The surface this nanobody covers on its target, a BrnT family toxin from Cyanophyceae, takes in a helix and several neighboring strands, with hydrophobic side chains flanked by charged ones.

Target sequence: MFPLQKEAEMVFFDPLAIHDLDPGCITEERFIAVGMGNMGSLLVVIYTLRGEVIRLISARRATKQERKTYEKGI

Starting nanobody: EVQLVESGGGLVEAGGSLRLSCVASGLSSSVVFMAWFRQVPGQEREFVSHIIWNGNRAYYADSVKGRFTISRDNAKNAMYLQMNELKPDDTAVYYCAALDPAKAETSDGELELFWGQGTQVTVSS

Co-folded model of the target and the binder:
């Protein structure tokens, strides 16, 4: 379990979340989700496909610039 | 019960086109995305494309950008992959997948994906 894991799981319920490929990972495909957690924070969640499930790798609060990007997509 | 059924695979010459379909049943209104993955025997499944169910934003792996187009039909809970300019390297079993948090089991940082049985695409040179 990593910090913010439970809040990060709720990002997948945000219909406005931005999902993209993580271009910096060459050893496995990783994905980035930027979306709202259940405690009102905008999070950046890294996740990957492991076997046949989505595995959350890490989460952090979004930066000011990432929040601007999320808000422009609304 | 969530079920995903792929169709449209087959044998095609290099440079040709195929259109894959995935028809879903049992998905909730909370579905996040549907996706295409592909797998060559002995290798891990590779992301091909996904479409975010709200807003119709589509994303593609670099290897297929410009050649493949993902689309959907909300009324039928169906997703399509138009594959143009096919190359021998595109040969694989193609799987449809869906992320539906309302149906999925979630435990300790893992979210269940729902998968179809796969459809074979073979591109000859």
């Amino acid at each position: 379990m990593f910090p913010l894991q439970k809040e990060a799981e709720m990002v997948f319920f945000d219909p406005l979340a931005i999902h993209d490929l993580d271009p910096g990972c060459i050893t496995e495909e990783r994905f980035i989700a930027v979306g709202m957690g259940n405690m009102g924070s905008l999070l950046v969640v890294i996740y990957t496909l492991r076997g046949e499930v989505i595995r959350l790798i890490s989460a952090r609060r979004a930066t000011k610039q990432e929040r601007k990007t999320y808000e422009k997509g609304i | 019960e969530v079920q995903l059924v792929e169709s449209g695979g087959g044998l095609v010459e290099a440079g040709g086109s195929l259109r894959l379909s995935c028809v879903a049943s049992g998905l909730s209104s909370s579905v996040v995305f549907m996706a295409w993955f592909r797998q060559v025997p002995g290798q891990e499944r590779e992301f091909v494309s996904h479409i975010i169910w709200n807003g119709n934003r589509a994303y593609y792996a670099d290897s297929v950008k410009g050649r493949f187009t993902i689309s959907r039909d909300n009324a039928k809970n169906a997703m399509y992959l138009q594959m143009n300019e096919l190359k021998p390297d595109d040969t694989a079993v193609y799987y449809c997948a869906a992320l539906d948090p309302a149906k999925a089991e979630t435990s300790d940082g893992e979210l269940e994906l729902f998968w179809g049985q796969g459809t074979q695409v073979t591109v000859s040179s």

Numbering is sequential along each chain, with no antibody scheme applied. The binder's CDR3 lies between the target's helix (Glu9, Phe12, Phe13) and the strand running from Val53 to Leu56. CDR1 and CDR2 reach target His19, while the framework meets target Phe31, Leu49 and Glu52.

The structures and binding changes here all come from computer prediction, not measurement. Each design mutates the binder and is compared with the baseline, the best design so far, which stays in place unless I say otherwise.

## Design 1: T106Q

Thr106 in CDR3 rests against Glu9 on the target's helix. T106Q is predicted to leave binding about unchanged. Glutamine keeps that contact, although binder Leu111 loses touch with target Leu56. One polar side chain seems to serve about as well as the other.

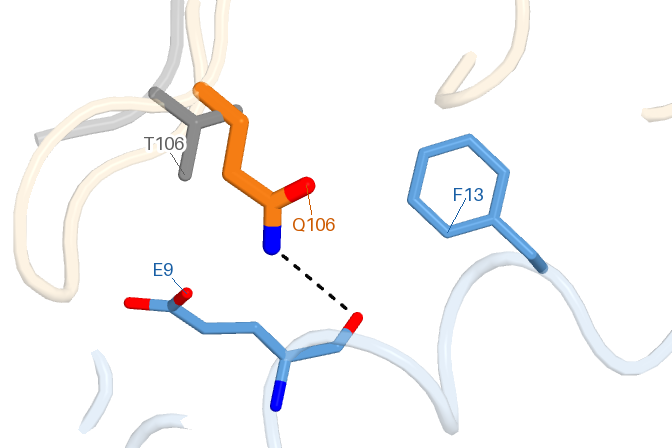
T106Q beside target Glu9 and Phe13, with the old side chain gray, the new one orange and target residues blue. In every panel, a dashed line is a polar contact in that particular model; the text goes by what most predictions agree on, which may be fewer bonds.

## Design 2: E110L and E112M

In CDR3, Glu110 lies against target Val53 and forms a salt bridge with Arg55, while Glu112 only grazes Val53. For the E110L/E112M variant, predicted affinity declines. No reliable bound arrangement emerges. Losing the salt bridge is a plausible cause, but the two mutations cannot be separated.

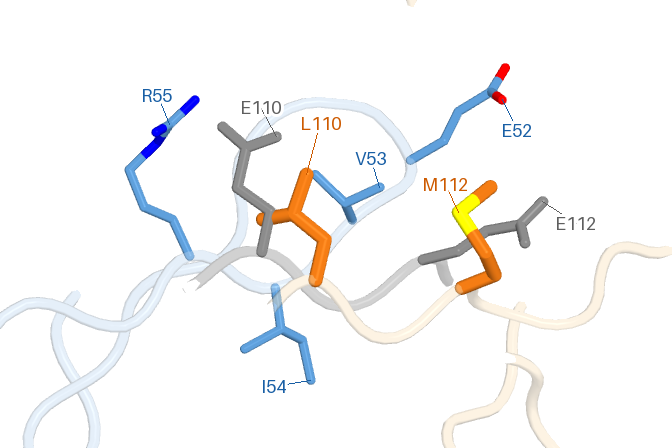
E110L and E112M with the target stretch from Glu52 to Arg55.

## Design 3: L99F

Leu99 in CDR3 contacts target Phe12. With L99F, expected affinity stays roughly as is. The ring also reaches target Tyr47 and Ile54, and binder Phe33 and His50 pick up contacts, but binder Phe47, Ile52 and Tyr59 lose some. The gains and losses may cancel.

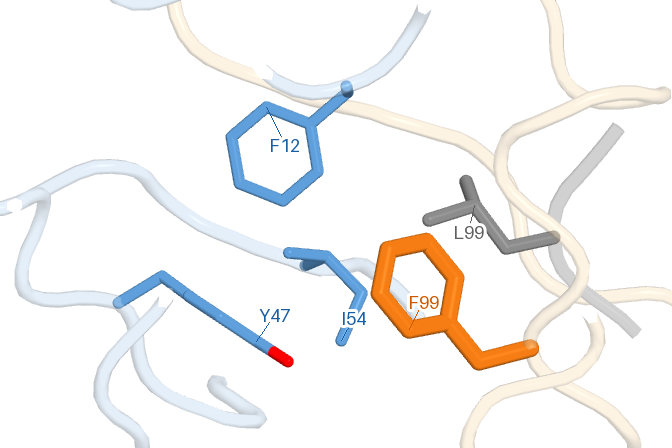
L99F among target Phe12, Tyr47 and Ile54.

## Design 4: L113Y

Leu113 in CDR3 sits against target Ile54. L113Y is predicted to weaken binding sharply. The complex can no longer be modelled with confidence, so contacts offer no explanation. My guess is that tyrosine's hydroxyl, with the extra length it adds, fits poorly in this hydrophobic spot.

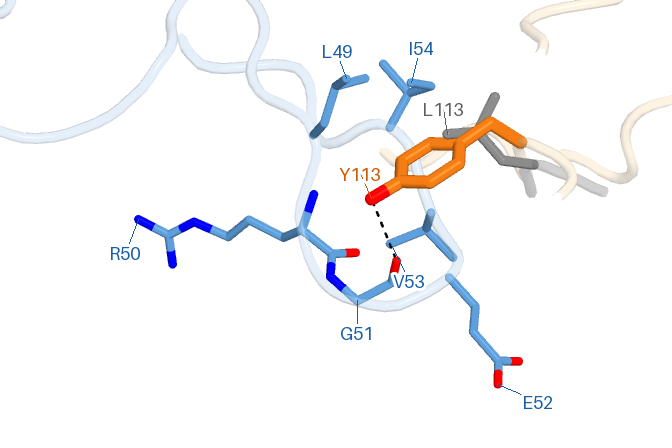
L113Y beside target residues Leu49 through Ile54.

## Design 5: D108L and E110F

Asp108 in CDR3 brushes target Met1, Gln5 and Glu9, and Glu110 meets target Val53 and Arg55. For the D108L/E110F variant, computed affinity drops. The binder's placement becomes uncertain. As in design 2, the acid paired with Arg55 is gone, which is suggestive, but again a second mutation comes with it.

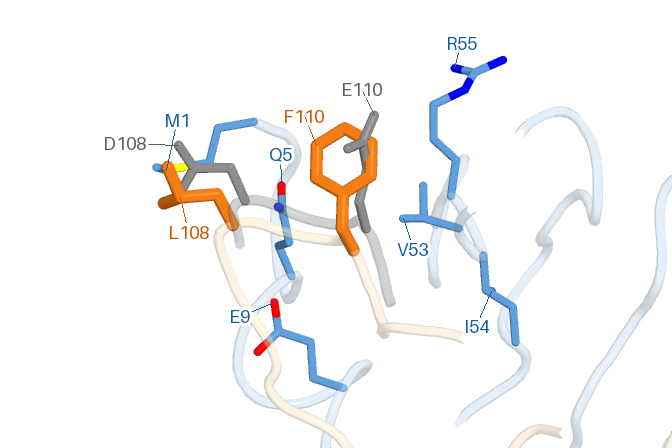
D108L and E110F with target Met1, Gln5, Glu9 and Val53 through Arg55.

## Design 6: N54A and G109Y

Asn54 in CDR2 hydrogen-bonds to the backbone of target Pro15. Gly109 in CDR3 uses its own backbone to bond to target Glu9 and the Leu56 backbone. With N54A and G109Y, expected affinity is lower.

Alanine hardly reaches Pro15. Tyrosine meets target Phe2 and Gln5 and keeps the Leu56 bond, but the Glu9 bond disappears, as does binder Thr106's contact there. Either mutation's lost hydrogen bond could be responsible.

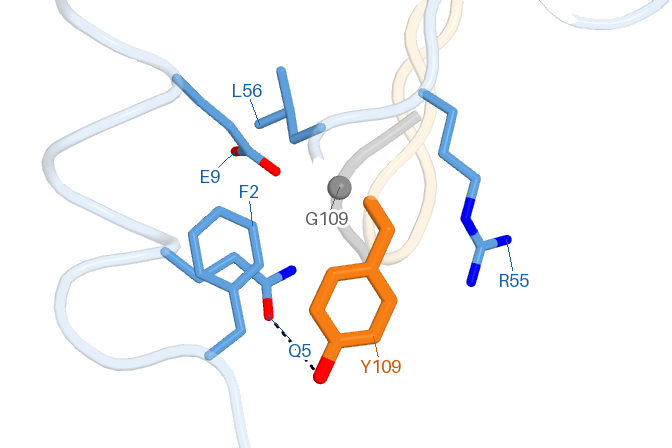
G109Y with target Phe2, Gln5, Glu9, Arg55 and Leu56.

## Design 7: V32L

Val32 in CDR1 leans on target His19. V32L is predicted to weaken binding. Leucine contacts target Phe12 instead, so the longer side chain apparently gives up a useful contact for one that does not repay it.

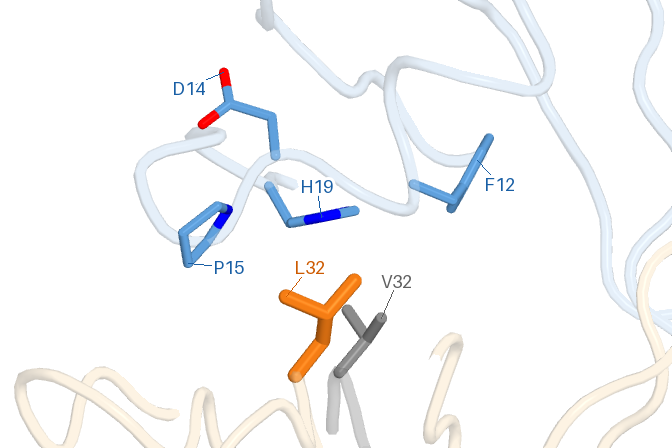
V32L near target Phe12, Asp14, Pro15 and His19.

## Design 8: P101W

Pro101 in CDR3 nestles against target Phe12 and Phe13. For the P101W variant, predicted affinity falls. There is no trustworthy complex to inspect. Tryptophan may be too large, or the loop may need proline's rigidity.

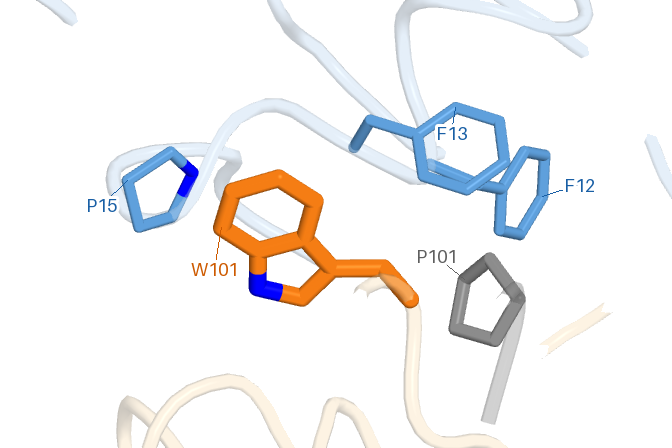
P101W beside target Phe12, Phe13 and Pro15.

## Design 9: N54V and L111D

Binder Asn54 bonds to target Pro15. Leu111 in CDR3 contacts target Phe12 and Leu56 and pairs backbone to backbone with Ile54. With N54V and L111D, expected affinity is much lower. The prediction settles on no convincing complex. Burying a charge among hydrophobic residues is the likelier problem, though valine also cannot make asparagine's hydrogen bond.

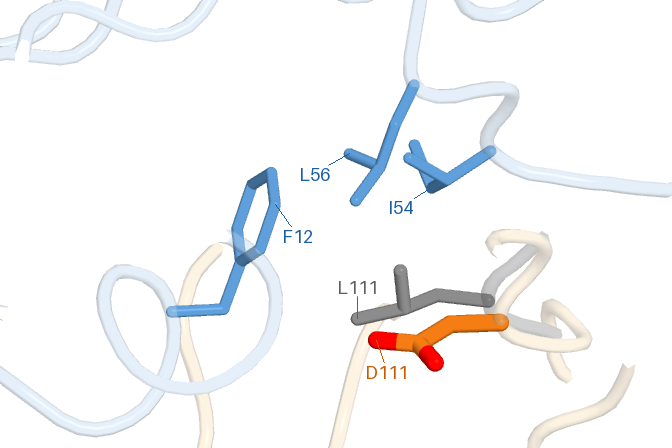
L111D with target Phe12, Ile54 and Leu56.

## Design 10: G109E and L113M

Binder Gly109 bonds to target Glu9 and Leu56, and Leu113 touches target Ile54. Together, G109E and L113M are predicted to weaken binding. Glutamate gains a salt bridge with target Arg55, and methionine adds target Leu49. Yet the Glu9 bond and binder Thr106's contact vanish again, which hints at position 109 without isolating it.

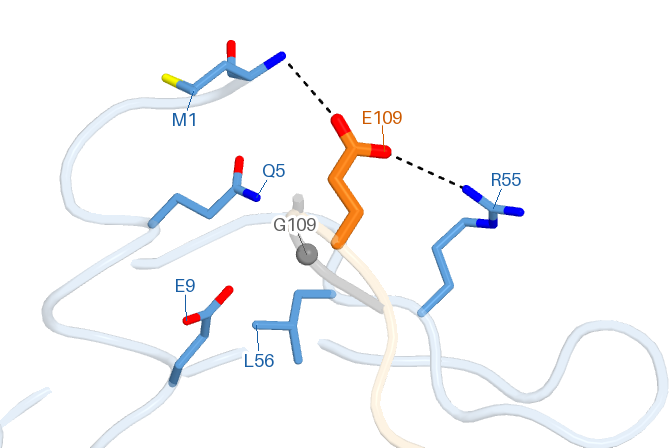
G109E with target Met1, Gln5, Glu9, Arg55 and Leu56.

## Design 11: L111F

Binder Leu111 sits against target Phe12 and Leu56, its backbone bonded to Ile54. For the L111F variant, predicted affinity improves. Phenylalanine keeps all of that and extends to target Glu9 and Phe13, probably filling the hydrophobic space between helix and strand more completely. This becomes the baseline.

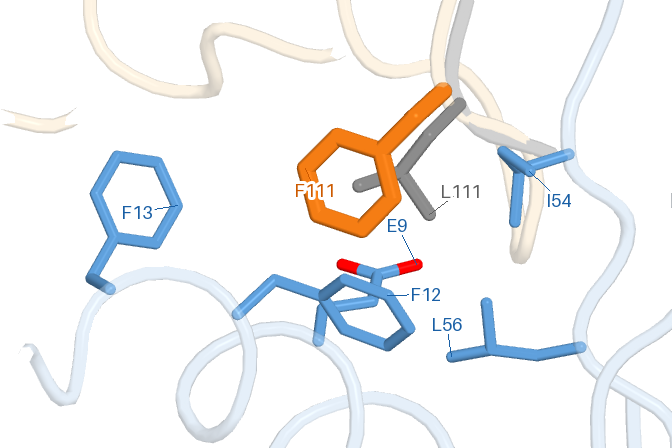
L111F among target Glu9, Phe12, Phe13, Ile54 and Leu56.

## Design 12: G109I

Binder Gly109 still links target Glu9 and Leu56 through its backbone. With G109I alone, expected affinity is lower. Isoleucine touches target Phe2, Gln5 and Arg55, but the Glu9 bond goes, along with binder Phe111's contact to that residue. Every replacement tried here loses this bond, suggesting that only glycine lets the loop approach the helix closely.

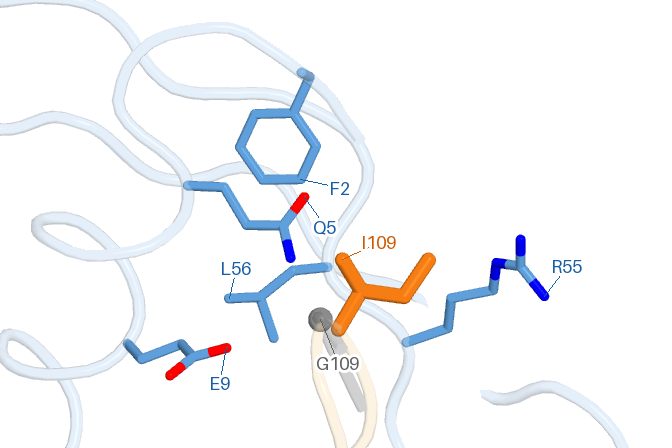
G109I with target Phe2, Gln5, Glu9, Arg55 and Leu56.

## Design 13: F33G

Phe33 in CDR1 rests on target Ile54 in the current baseline. F33G is predicted to weaken binding severely. The binder no longer docks in a dependable way. Removing the ring probably leaves a cavity, and glycine may also loosen the loop.

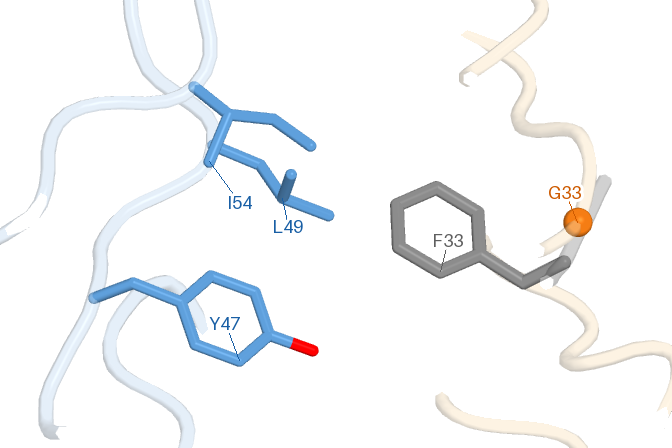
F33G near target Tyr47, Leu49 and Ile54.

## Design 14: L99F and A102F

In CDR3, Leu99 now contacts target Phe12 and Ile54, while Ala102 just skims target Phe13. For the L99F/A102F variant, computed affinity rises. Phe99 adds target Tyr47, and Phe102 lies across target Phe13 and Pro15. Binder Phe33 and Ile52 move onto target Phe31, which binder Phe47 leaves.

Broader hydrophobic coverage is the likely reason. L99F was neutral on an earlier baseline, which points toward A102F, but that mutation is never tested alone. Both enter the baseline.

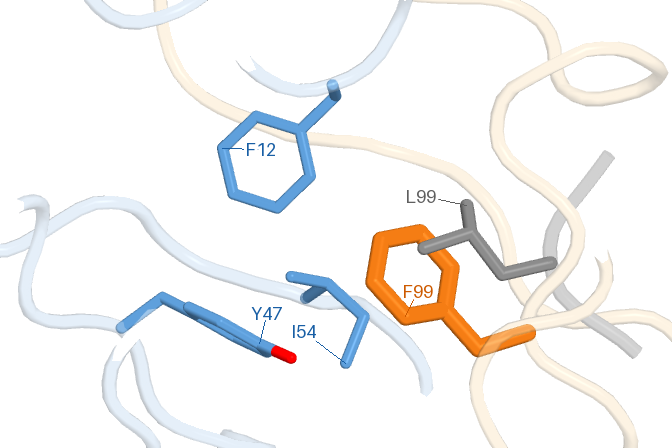
L99F with target Phe12, Tyr47 and Ile54.

## Design 15: F33Q and Y59F

Binder Phe33 now covers target Phe31, Leu49 and Ile54, and Tyr59 in CDR2 meets target Leu21 and Glu29. With F33Q and Y59F, expected affinity is lower.

Glutamine makes only glancing contacts, while Phe59 settles against target Asp20, Leu21 and Phe31. Binder Val32 loses target His19, and Phe99 loses Tyr47. Given design 13, I suspect the missing ring at 33, though Y59F may contribute.

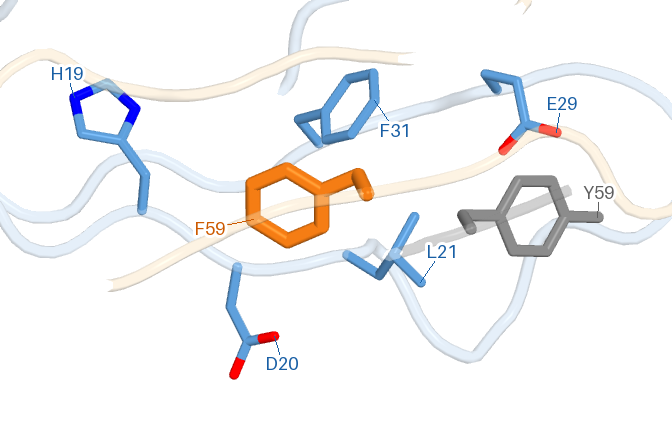
Y59F with target His19, Asp20, Leu21, Glu29 and Phe31.

## Design 16: T106L

In this baseline, binder Thr106 makes only faint contact with target Glu9. T106L is predicted to strengthen binding. Leucine sits against both Glu9 and target Phe13. Unlike the polar glutamine tried earlier, it presumably extends the hydrophobic cover over the helix. T106L joins the baseline.

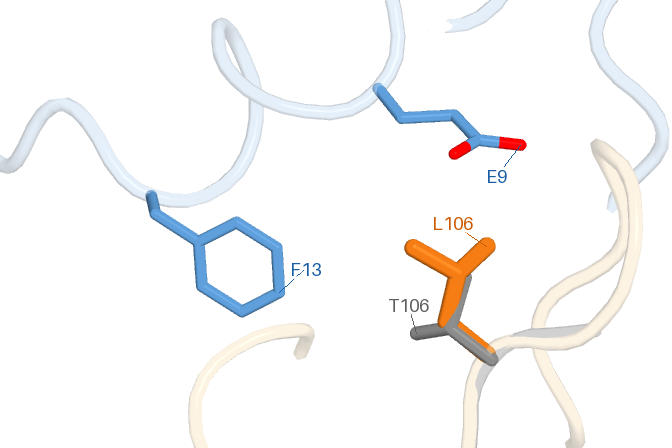
T106L beside target Glu9 and Phe13.

## Design 17: L113F

Binder Leu113 now touches target Leu49, Glu52 and Ile54. For the L113F variant, predicted affinity holds about steady. The ring keeps Leu49 and Ile54 and trades Glu52 for Val53. Since a ring is tolerated, tyrosine's hydroxyl looks more suspect in design 4, although the baselines differ.

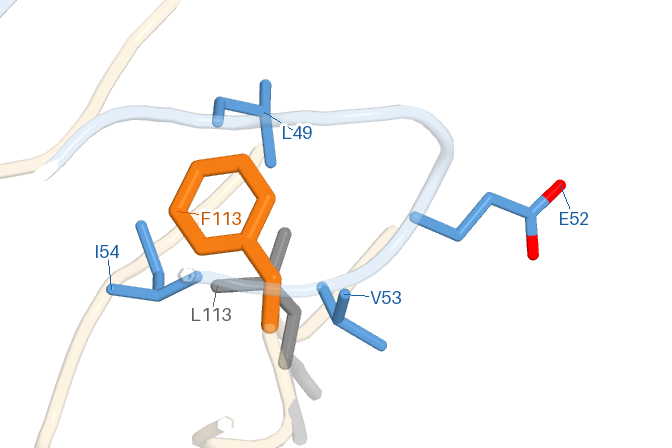
L113F with target Leu49, Glu52, Val53 and Ile54.

## Design 18: L106Y and D108F

Binder Leu106 contacts target Glu9 and Phe13, and Asp108 now hydrogen-bonds to target Gln5. With L106Y and D108F, expected affinity is lower.

Tyrosine bonds to Glu9 and reaches target Leu56 but leaves Phe13. Phe108 scarcely meets Gln5, and binder Gly109 loses its Glu9 bond. Those losses probably outweigh the gains, and either mutation could be behind the decline.

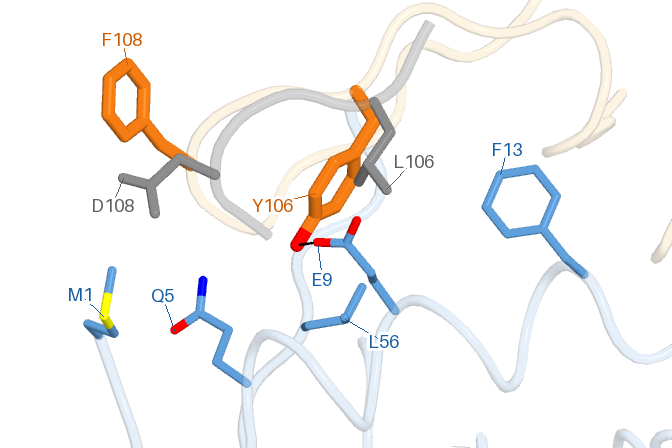
L106Y and D108F with target Met1, Gln5, Glu9, Phe13 and Leu56.

## What this target wants

The best overall is design 16, carrying L99F, A102F, T106L and L111F. It has a confidently modelled interface and is predicted to bind far better than the starting nanobody.

Final sequence: EVQLVESGGGLVEAGGSLRLSCVASGLSSSVVFMAWFRQVPGQEREFVSHIIWNGNRAYYADSVKGRFTISRDNAKNAMYLQMNELKPDDTAVYYCAAFDPFKAELSDGEFELFWGQGTQVTVSS

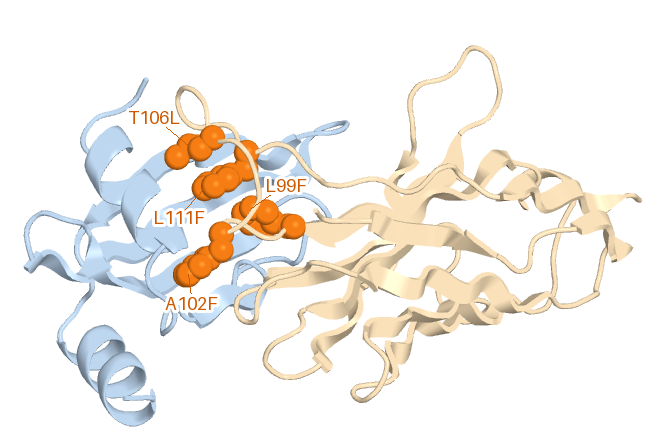
The final complex, with the target pale blue, the binder pale orange and side chains that differ from the start as orange spheres.

The predictions favor hydrophobic coverage of target Phe12, Phe13 and Ile54. On the binder, that means phenylalanine at 111, leucine at 106, the phenylalanine pair at 99 and 102, and proline kept at 101. Phe33 should stay over target Phe31, Leu49 and Ile54, and Val32 against target His19. Position 113 accepts leucine or phenylalanine.

They also favor keeping the polar links around that core: the backbone bonds from binder Gly109 to target Glu9 and Leu56 and from binder Phe111 to target Ile54. Binder Glu110's salt bridge to target Arg55 and Asp108's bond to target Gln5 look worth keeping too, though neither position is tested alone.

The changes to avoid, on these predictions, are a side chain at 109, loss of the ring at 33, leucine at 32, tryptophan at 101, tyrosine at 113 and probably a charge at 111. Extra bulk seems to pay only where it adds hydrophobic contact while leaving the existing hydrogen bonds intact.